Tuning a nanobody against a Moraxella EexN family lipoprotein

A phenylalanine on a helix of the target, an EexN family lipoprotein from Moraxella, offers its ring to several parts of a nanobody at once. It belongs to a mostly helical site that mixes greasy side chains with polar and charged ones. All structures here are models, and every effect on binding is predicted from them rather than measured.

Target sequence: MKKLAIFTITLLSLTACKQETYTVDFLKENEQKRNEVLEACKQNKQSDENCNNANEAQTRIKSEEFKKSMFEKPNSK

Starting nanobody: QVQLQESGGGLVQAGGSLRLSCAASGRTFGIAYMGWFRQAPGKEREFVAAVSSSDGSTYYADSVKGRFTISRDNAKNTVFLQMNSLKPEDTAVYYCAGIVLIPYGGIVEPKNYWGKGTQVTVSS

Here is the predicted structure of the unmutated complex.
Amino acid sequence: MKKLAIFTITLLSLTACKQETYTVDFLKENEQKRNEVLEACKQNKQSDENCNNANEAQTRIKSEEFKKSMFEKPNSK
Amino acid sequence: QVQLQESGGGLVQAGGSLRLSCAASGRTFGIAYMGWFRQAPGKEREFVAAVSSSDGSTYYADSVKGRFTISRDNAKNTVFLQMNSLKPEDTAVYYCAGIVLIPYGGIVEPKNYWGKGTQVTVSS
């Protein structure tokens, strides 16, 4: 009978806010993990802390790209 | 749908001034950067000025320093470009561009947006 083991797994899932935490810097440097976290956030299956950190990581990446465009020279012939 | 909308372009004599505005419309969580690029006929698009929302830092192309001033309205998602001492070589289409923070269900996604441009013509 495996009913208790299934129930225990379900209880741990209900407390899933105890997922491992990822820093902004880690998520900025780890595209695969960042994307996994973001997808889980869309499904409400990730902690608020990790979702906030993933949002910030995305913003920093895009902001760095925008800053580069401020200094990038137009294509020359 | 988010859009950047420029206004304030037009025809002005050399030595004159214009004030451009750019407003973000639509639902956003905010803006990380907003600024201006320009493209003159037959030339590549070039950076003009930008402002960071995080600390208010401003950035200018060397060709406009001392003549142009970028500012923002903290109460609105709007930036302004005050262009003084205009020269015929400032003639271009001016584009607003920025990194806009878009809500997507459980996340906030930064996206690069461009306006359609506004013509500035400086006659000699």
């Amino acid at each position: 009978m495996k009913k208790l083991a299934i129930f225990t797994i379900t209880l741990l899932s209900l407390t899933a806010c105890k997922q491992e935490t990822y820093t902004v810097d880690f998520l900025k440097e780890n595209e695969q993990k960042r994307n996994e976290v973001l997808e889980a956030c869309k499904q409400n299956k990730q902690s608020d802390e990790n979702c906030n950190n993933a949002n910030e990581a995305q913003t920093r990446i895009k902001s760095e790209e925008f800053k580069k465009s401020m200094f990038e020279k137009p294509n020359s012939k | 749908q988010v859009q950047l909308q420029e206004s304030g372009g037009g025809l002005v004599q050399a030595g004159g001034s214009l004030r451009l505005s750019c407003a973000a419309s639509g639902r956003t969580f905010g803006i990380a950067y907003m600024g201006w690029f320009r493209q003159a006929p037959g030339k590549e698009r070039e950076f003009v000025a930008a402002v960071s929302s995080s600390d208010g830092s401003t950035y200018y192309a060397d060709s406009v320093k001392g003549r142009f001033t970028i500012s923002r309205d903290n109460a609105k998602n709007t930036v302004f470009l005050q262009m003084n001492s205009l020269k015929p070589e400032d003639t271009a289409v001016y584009y607003c561009a920025g990194i806009v923070l878009i809500p997507y269900g459980g996340i906030v996604e930064p996206k690069n947006y461009w306006g359609k441009g506004t013509q500035v013509t400086v006659s000699s």

Numbering runs sequentially along each chain and follows no antibody scheme. At the start, the target's Phe66 meets the nanobody's Tyr33 (CDR1), Phe37 (framework) and Ile99 (CDR3), while the target's Met70 lies against Tyr33, Phe47 (framework) and Tyr59 (CDR2). The rest of CDR3 reaches across to the target's Leu38, Lys42, Asn55, Gln58, Thr59 and Lys62. Each candidate is built on the current lead, initially the starting nanobody, and compared with it. Substitutions are always in the nanobody.

1. Y33E, in CDR1, is predicted to improve binding. The tyrosine rests against the target's Ser63, Phe66, Lys67 and Met70. Glutamate keeps only Ser63 and Phe66, but now forms a hydrogen bond to the serine. That bond, and perhaps a negative charge near the target's lysines, seems to be worth more than the ring's broad coverage. This candidate becomes the current lead.

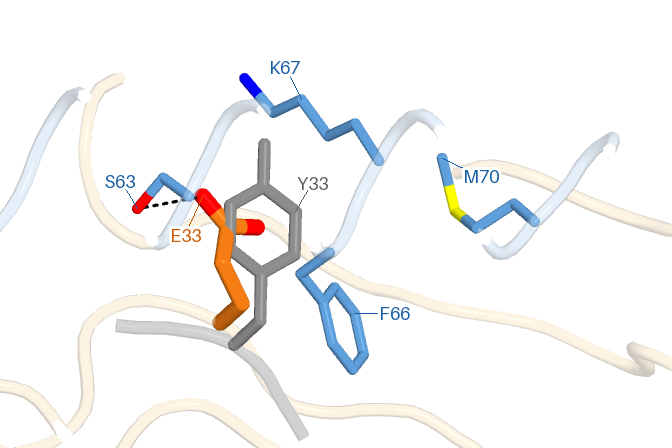
Y33E beside the target's Ser63, Phe66, Lys67 and Met70, with the old side chain in gray, the new one in orange and target residues in blue. Throughout, dashed lines are the polar contacts of just the one model drawn; some don't hold up in repeat predictions, and the text doesn't count them.

2. L101I, in CDR3, is expected to reduce affinity. Leucine sits against the target's Thr59, whereas isoleucine only grazes it. The two are isomers, so shape is the likely cause: branching closer to the backbone leaves less bulk at the tip, where the threonine may need it. Leu101 stays.

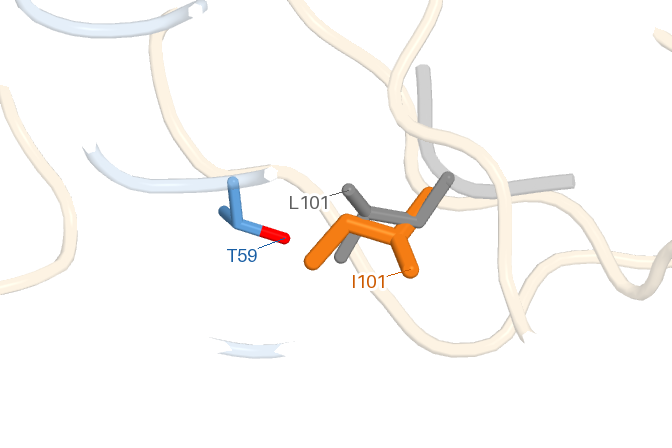
L101I with the target's Thr59.

3. I107L, also in CDR3, ranks lower than the current lead. Isoleucine contacts the target's Leu38 and Lys42, while leucine leaves Leu38 and settles against Cys41, Lys42 and Asn55. Next door, the nanobody's Val108 loses both its backbone hydrogen bond and its packing with Asn55. The new side chain appears to find its place at its neighbor's expense, and it is not kept.

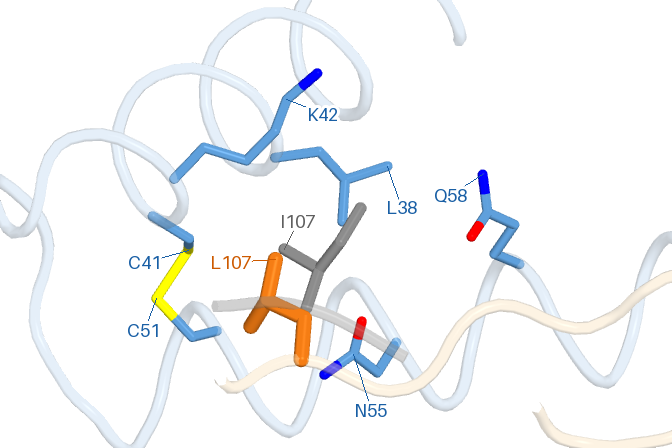
I107L among the target's Leu38, Cys41, Lys42, Asn55 and Gln58.

4. G98W, at the base of CDR3, is expected to give a much weaker binder. The glycine lies at the edge of contact with the target's Phe66, and with tryptophan there the complex cannot be modelled reliably. A nearby aromatic does not guarantee stacking, and there is probably no room here for so large a ring. Gly98 remains.

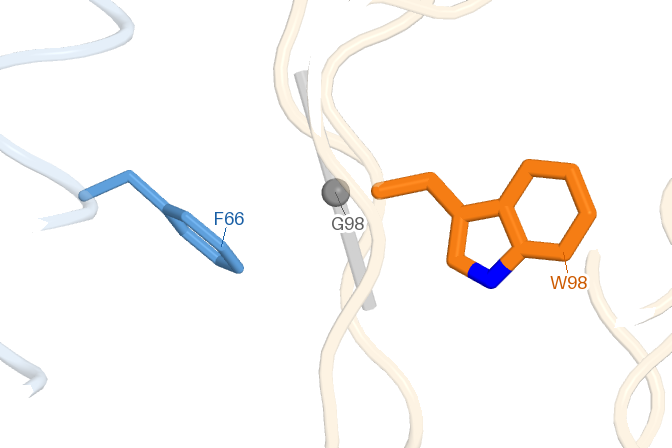
G98W near the target's Phe66.

5. Y59V, in CDR2, leaves predicted affinity about the same. Tyrosine leans on the target's Met70. Valine contacts Phe71 instead, and the nanobody's Phe47 picks up Phe71 too. This looks like an even trade within one hydrophobic patch, so the current lead keeps Tyr59.

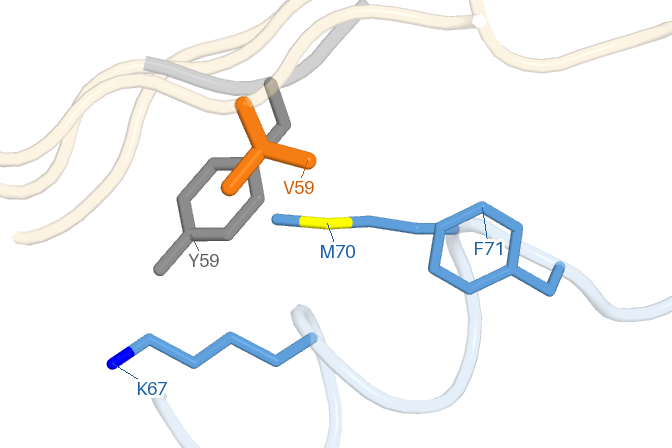
Y59V with the target's Lys67, Met70 and Phe71.

6. P110K, in CDR3, is predicted to impair binding severely. Proline nestles among the target's Gln58, Thr59 and Lys62. Lysine finds no lasting partner, and the nanobody docks differently. Proline's compact ring probably both fills this spot and holds the loop in shape, which a long, flexible side chain would do poorly, particularly a positive one near Lys62. Pro110 is retained.

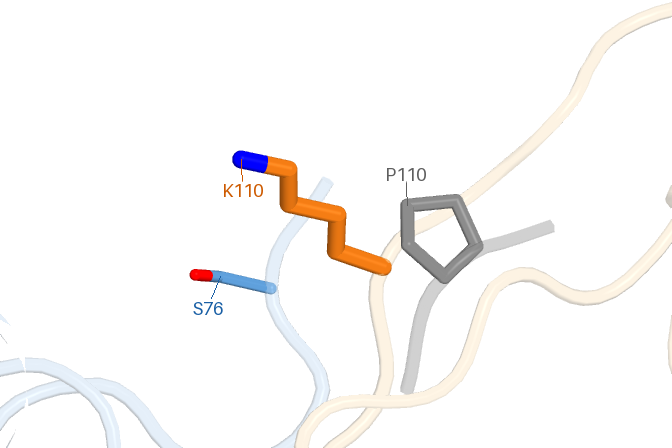
P110K and the target's Ser76, with the earlier nanobody laid onto the new pose.

7. I107G, in CDR3, ranks far lower. The isoleucine's contacts with the target's Leu38 and Lys42 vanish, and glycine merely brushes Asn55. The nanobody's Val108 also stops packing against Asn55. Removing the side chain likely both uncovers a hydrophobic patch and loosens the loop, and the candidate is dropped.

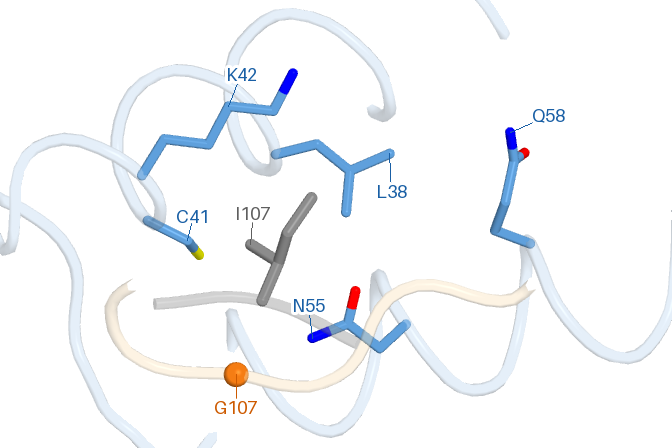
I107G with the target's Leu38, Lys42 and Asn55.

8. S52R, in CDR2, is expected to reduce affinity sharply. Serine makes only glancing contact with the target's Lys67, and the arginine candidate yields no trustworthy docked structure. Crowding and repulsion between positive charges are both plausible causes, though neither can be confirmed without a dependable model. Ser52 stays.

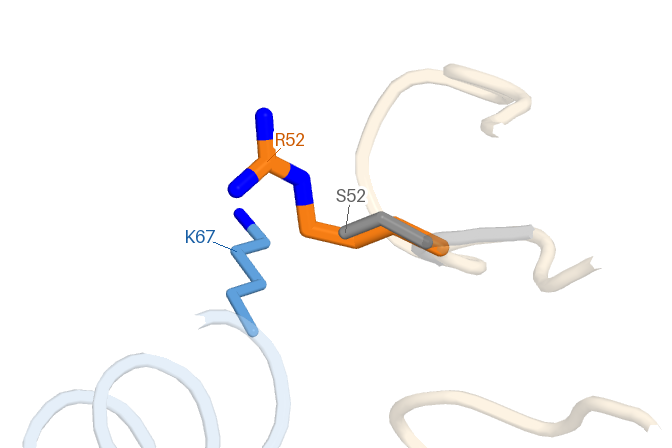
S52R near the target's Lys67, with the candidate laid onto the earlier design's pose.

9. G106K, in CDR3, is expected to enhance affinity. Glycine hardly reaches the target's Cys41. Lysine forms a salt bridge with Asp48, and its backbone makes a hydrogen bond to Asn55. The nanobody's Tyr104 loses contact with the target's Lys42, but the new polar bonds apparently outweigh that loss. Here a long positive side chain has an acidic partner within reach. The candidate, carrying Y33E and G106K, is now the current lead.

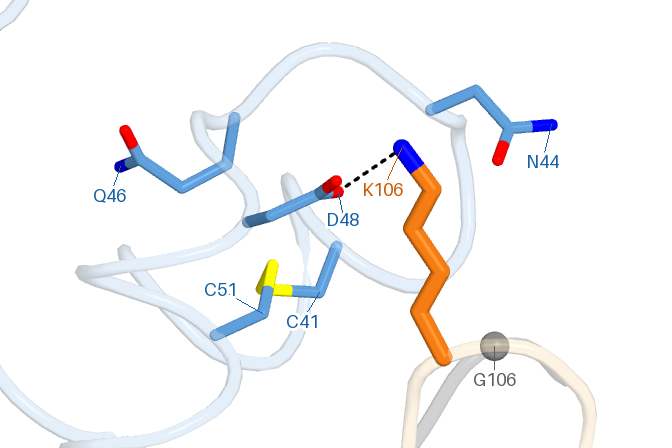
G106K beside the target's Cys41, Asn44, Gln46, Asp48 and Cys51.

10. A32V in CDR1, together with G98R and P110N in CDR3, is predicted to make a much weaker binder. In the current lead, Ala32 skims the target's Thr59 and Ser63, Gly98 skims Phe66, and Pro110 fits against Gln58, Thr59 and Lys62. No reliable complex emerges for the candidate. Enlarging Gly98 and replacing Pro110 have each been costly before, but the blame cannot be divided here. None of the three is kept.

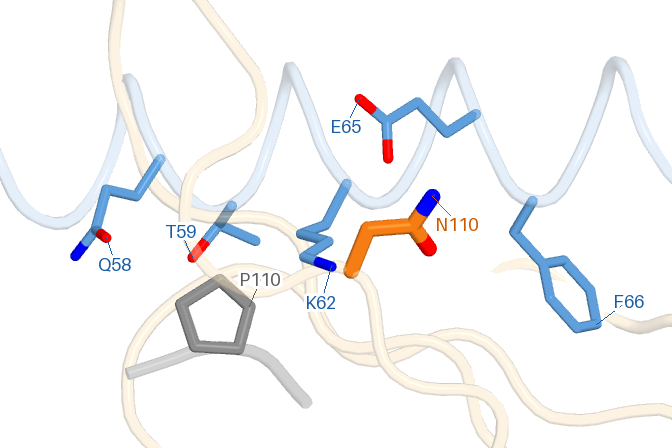
P110N with the target's Gln58, Thr59 and Lys62, the candidate laid onto the earlier design's pose.

11. I107N, V108P and P110E, all in CDR3, together rank far below the current lead. Before the change, Ile107 contacts the target's Leu38 and Cys41, Val108 bonds through its backbone to Asn55, and Pro110 meets Gln58, Thr59 and Lys62. Afterward, the nanobody's placement is uncertain. Asparagine is a polar replacement for a greasy side chain, proline lacks a backbone NH, and glutamate removes the rigid ring at 110. Any of these could matter, and the set is discarded.

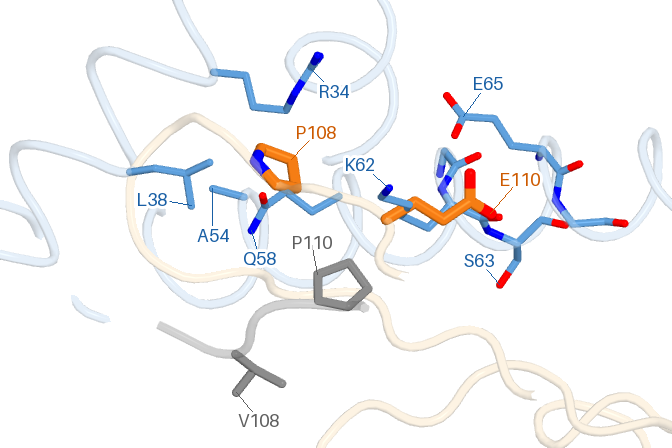
V108P and P110E near the target's Leu38, Gln58, Lys62 and Phe66, with the candidate laid onto the earlier design's pose.

12. G35M in CDR1, with I99S and K106A in CDR3, is predicted to impair binding greatly. Gly35 lies just within reach of the target's Phe66, Ile99 presses on Lys62 and Phe66, and Lys106 pairs with Asp48. The candidate has no convincing bound arrangement. Alanine cannot form the salt bridge, serine offers little hydrophobic surface, and methionine may crowd Phe66, but their separate effects are unknown. The current lead stands.

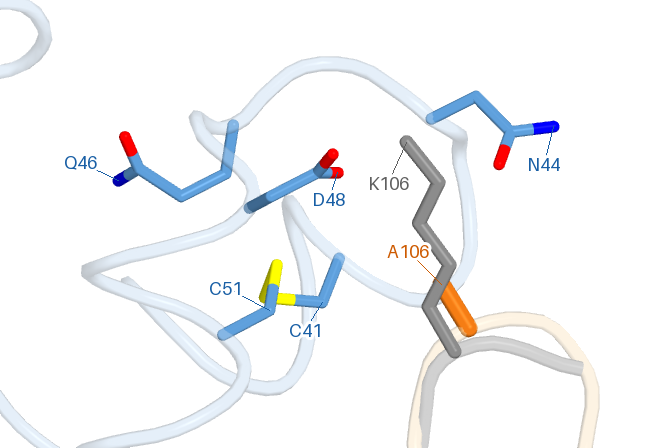
K106A with the target's Cys41, Asn44, Gln46 and Asp48.

13. I107V, in CDR3, ranks about level with the current lead. Valine keeps the isoleucine's contacts with the target's Leu38 and Cys41 and adds Lys42, while the nanobody's Val108 gains a backbone hydrogen bond to Gln58. These additions bring no clear predicted benefit, so Ile107 stays. Set beside leucine and glycine, the result suggests that this position suits a hydrophobic side chain branched at the beta carbon.

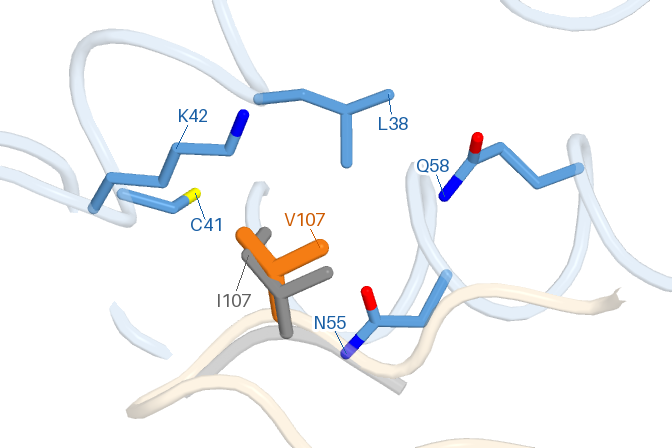
I107V among the target's Leu38, Cys41, Lys42, Asn55 and Gln58.

14. S52T, in CDR2, is expected to leave affinity essentially unchanged. Threonine, like serine, only grazes the target's Lys67. The position seems to accept an extra methyl group, in contrast to the long, charged arginine, but gains nothing from it. The substitution is not carried forward.

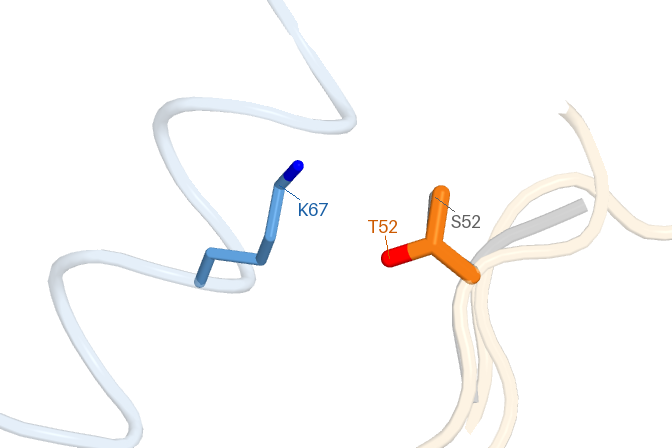
S52T with the target's Lys67.

15. E109Y, in CDR3, makes little difference to predicted binding. Glutamate has a marginal contact with the target's Gln58, and tyrosine has equally faint ones with Gln58 and Lys42. Such tolerance of very different chemistry suggests that this side chain contributes little, despite lying between two well-engaged residues. Glu109 is kept.

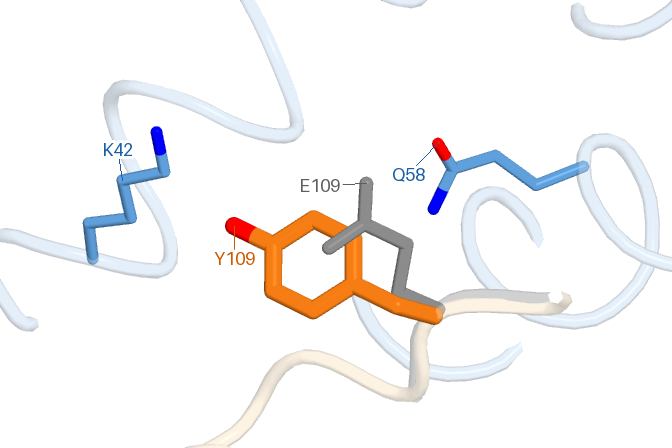
E109Y near the target's Lys42 and Gln58.

16. E33H in CDR1, S52Q in CDR2 and V108T in CDR3 are together expected to reduce affinity substantially. Histidine contacts the target's Ser63, Phe66 and Lys67, but lacks glutamate's hydrogen bond to Ser63. Gln52 bonds to Lys67, which serine only skimmed, Thr108 preserves valine's interactions with Asn55, and the nanobody's Tyr59 gains contact with Phe71. Losing the acid at 33 may contribute, yet the contacts do not explain so large a drop. The candidate is set aside.

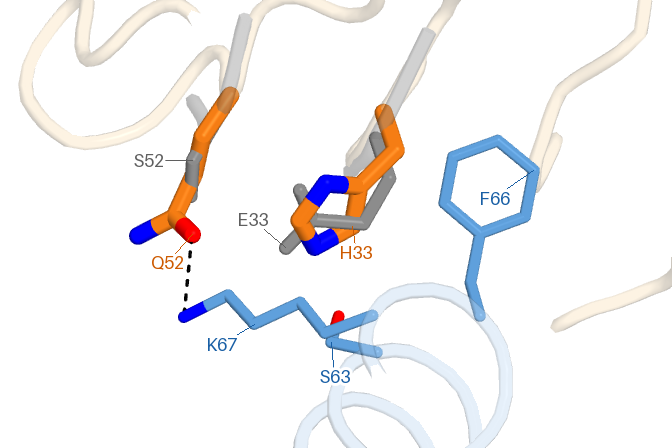
E33H and S52Q beside the target's Ser63, Phe66 and Lys67.

17. P103L, I107V and K111Y, all in CDR3, are together expected to give a stronger binder. Val107 again adds the target's Lys42 to Leu38 and Cys41, and Val108 again gains its backbone bond to Gln58. Positions 103 and 111 make no persistent contact with the target before or after. Since I107V alone was neutral, the gain presumably needs at least one of the other two, perhaps through loop shape or charge, but the contacts do not show how. All three pass into the current lead.

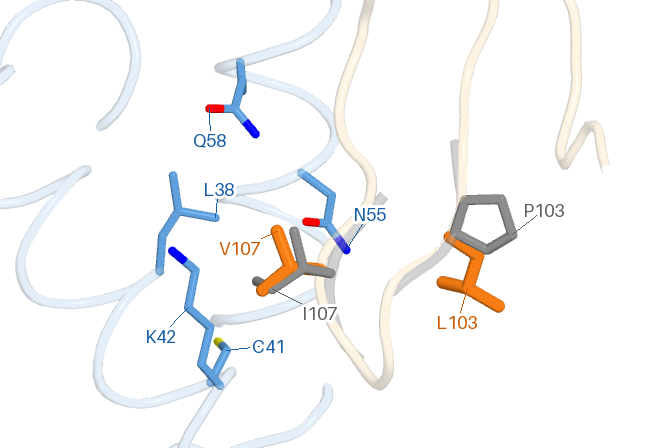
I107V and P103L, with the target's Leu38, Cys41, Lys42, Asn55 and Gln58.

18. L101I, in CDR3 of this updated lead, ranks far lower. Once more, leucine's contact with the target's Thr59 fades to a graze with isoleucine. This time the nanobody's Val108 also loses its backbone hydrogen bond to Gln58, which may account for the larger penalty and hints that distant parts of the loop depend on each other. Leu101 stays.

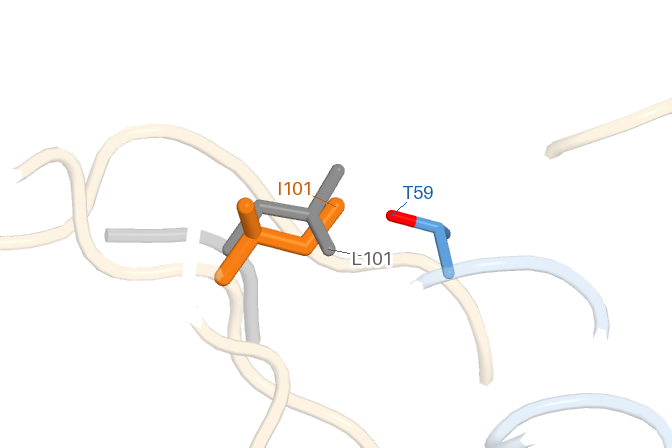
L101I in the updated lead, next to the target's Thr59.

The best design overall is candidate 17, which carries Y33E, P103L, G106K, I107V and K111Y. It is predicted to bind far more strongly than the starting nanobody, and its interface is modelled with confidence. In that model, Glu33 also forms a salt bridge with the target's Lys67.

Final nanobody: QVQLQESGGGLVQAGGSLRLSCAASGRTFGIAEMGWFRQAPGKEREFVAAVSSSDGSTYYADSVKGRFTISRDNAKNTVFLQMNSLKPEDTAVYYCAGIVLILYGKVVEPYNYWGKGTQVTVSS

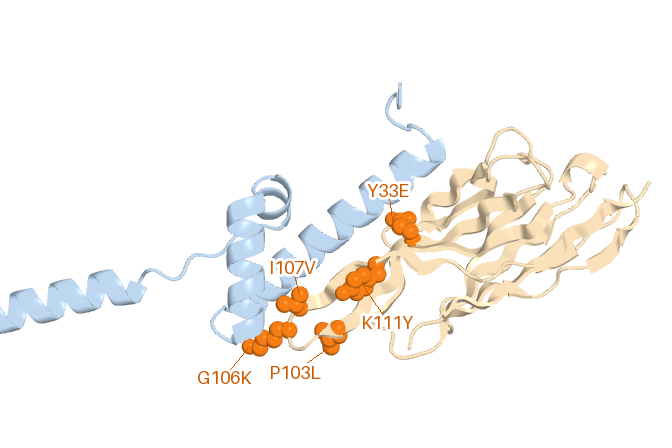
The whole final complex, with the target in pale blue, the nanobody in pale orange and side chains that differ from the start as orange spheres.

For this target, the predictions favor a binder that combines close hydrophobic fit with well-placed charges. An acid at nanobody position 33 serves the target's Ser63 and Lys67, and a lysine at 106 reaches Asp48. The nanobody's Phe37 and Ile99 cover the target's Phe66, while Phe47, Ala50 and Tyr59 cover Met70, with Phe47 also reaching Phe71. Of these covering residues, only Tyr59 was varied alone, and valine serves about as well.

Along CDR3, the predictions favor leucine at 101 against the target's Thr59, valine or isoleucine at 107 against Leu38 and Cys41, and proline at 110 against Gln58, Thr59 and Lys62. The backbone of Val108 should stay placed to bond with Asn55 and Gln58. Leu103 and Tyr111 are supported only as a set with Val107, and position 109 accepts glutamate or tyrosine.

The predictions argue against bulk at 98, a long positive side chain at 52 or 110, isoleucine at 101, and leucine or glycine at 107. They favor keeping the CDR3 loop's fit intact and adding charge where the target offers an opposite one.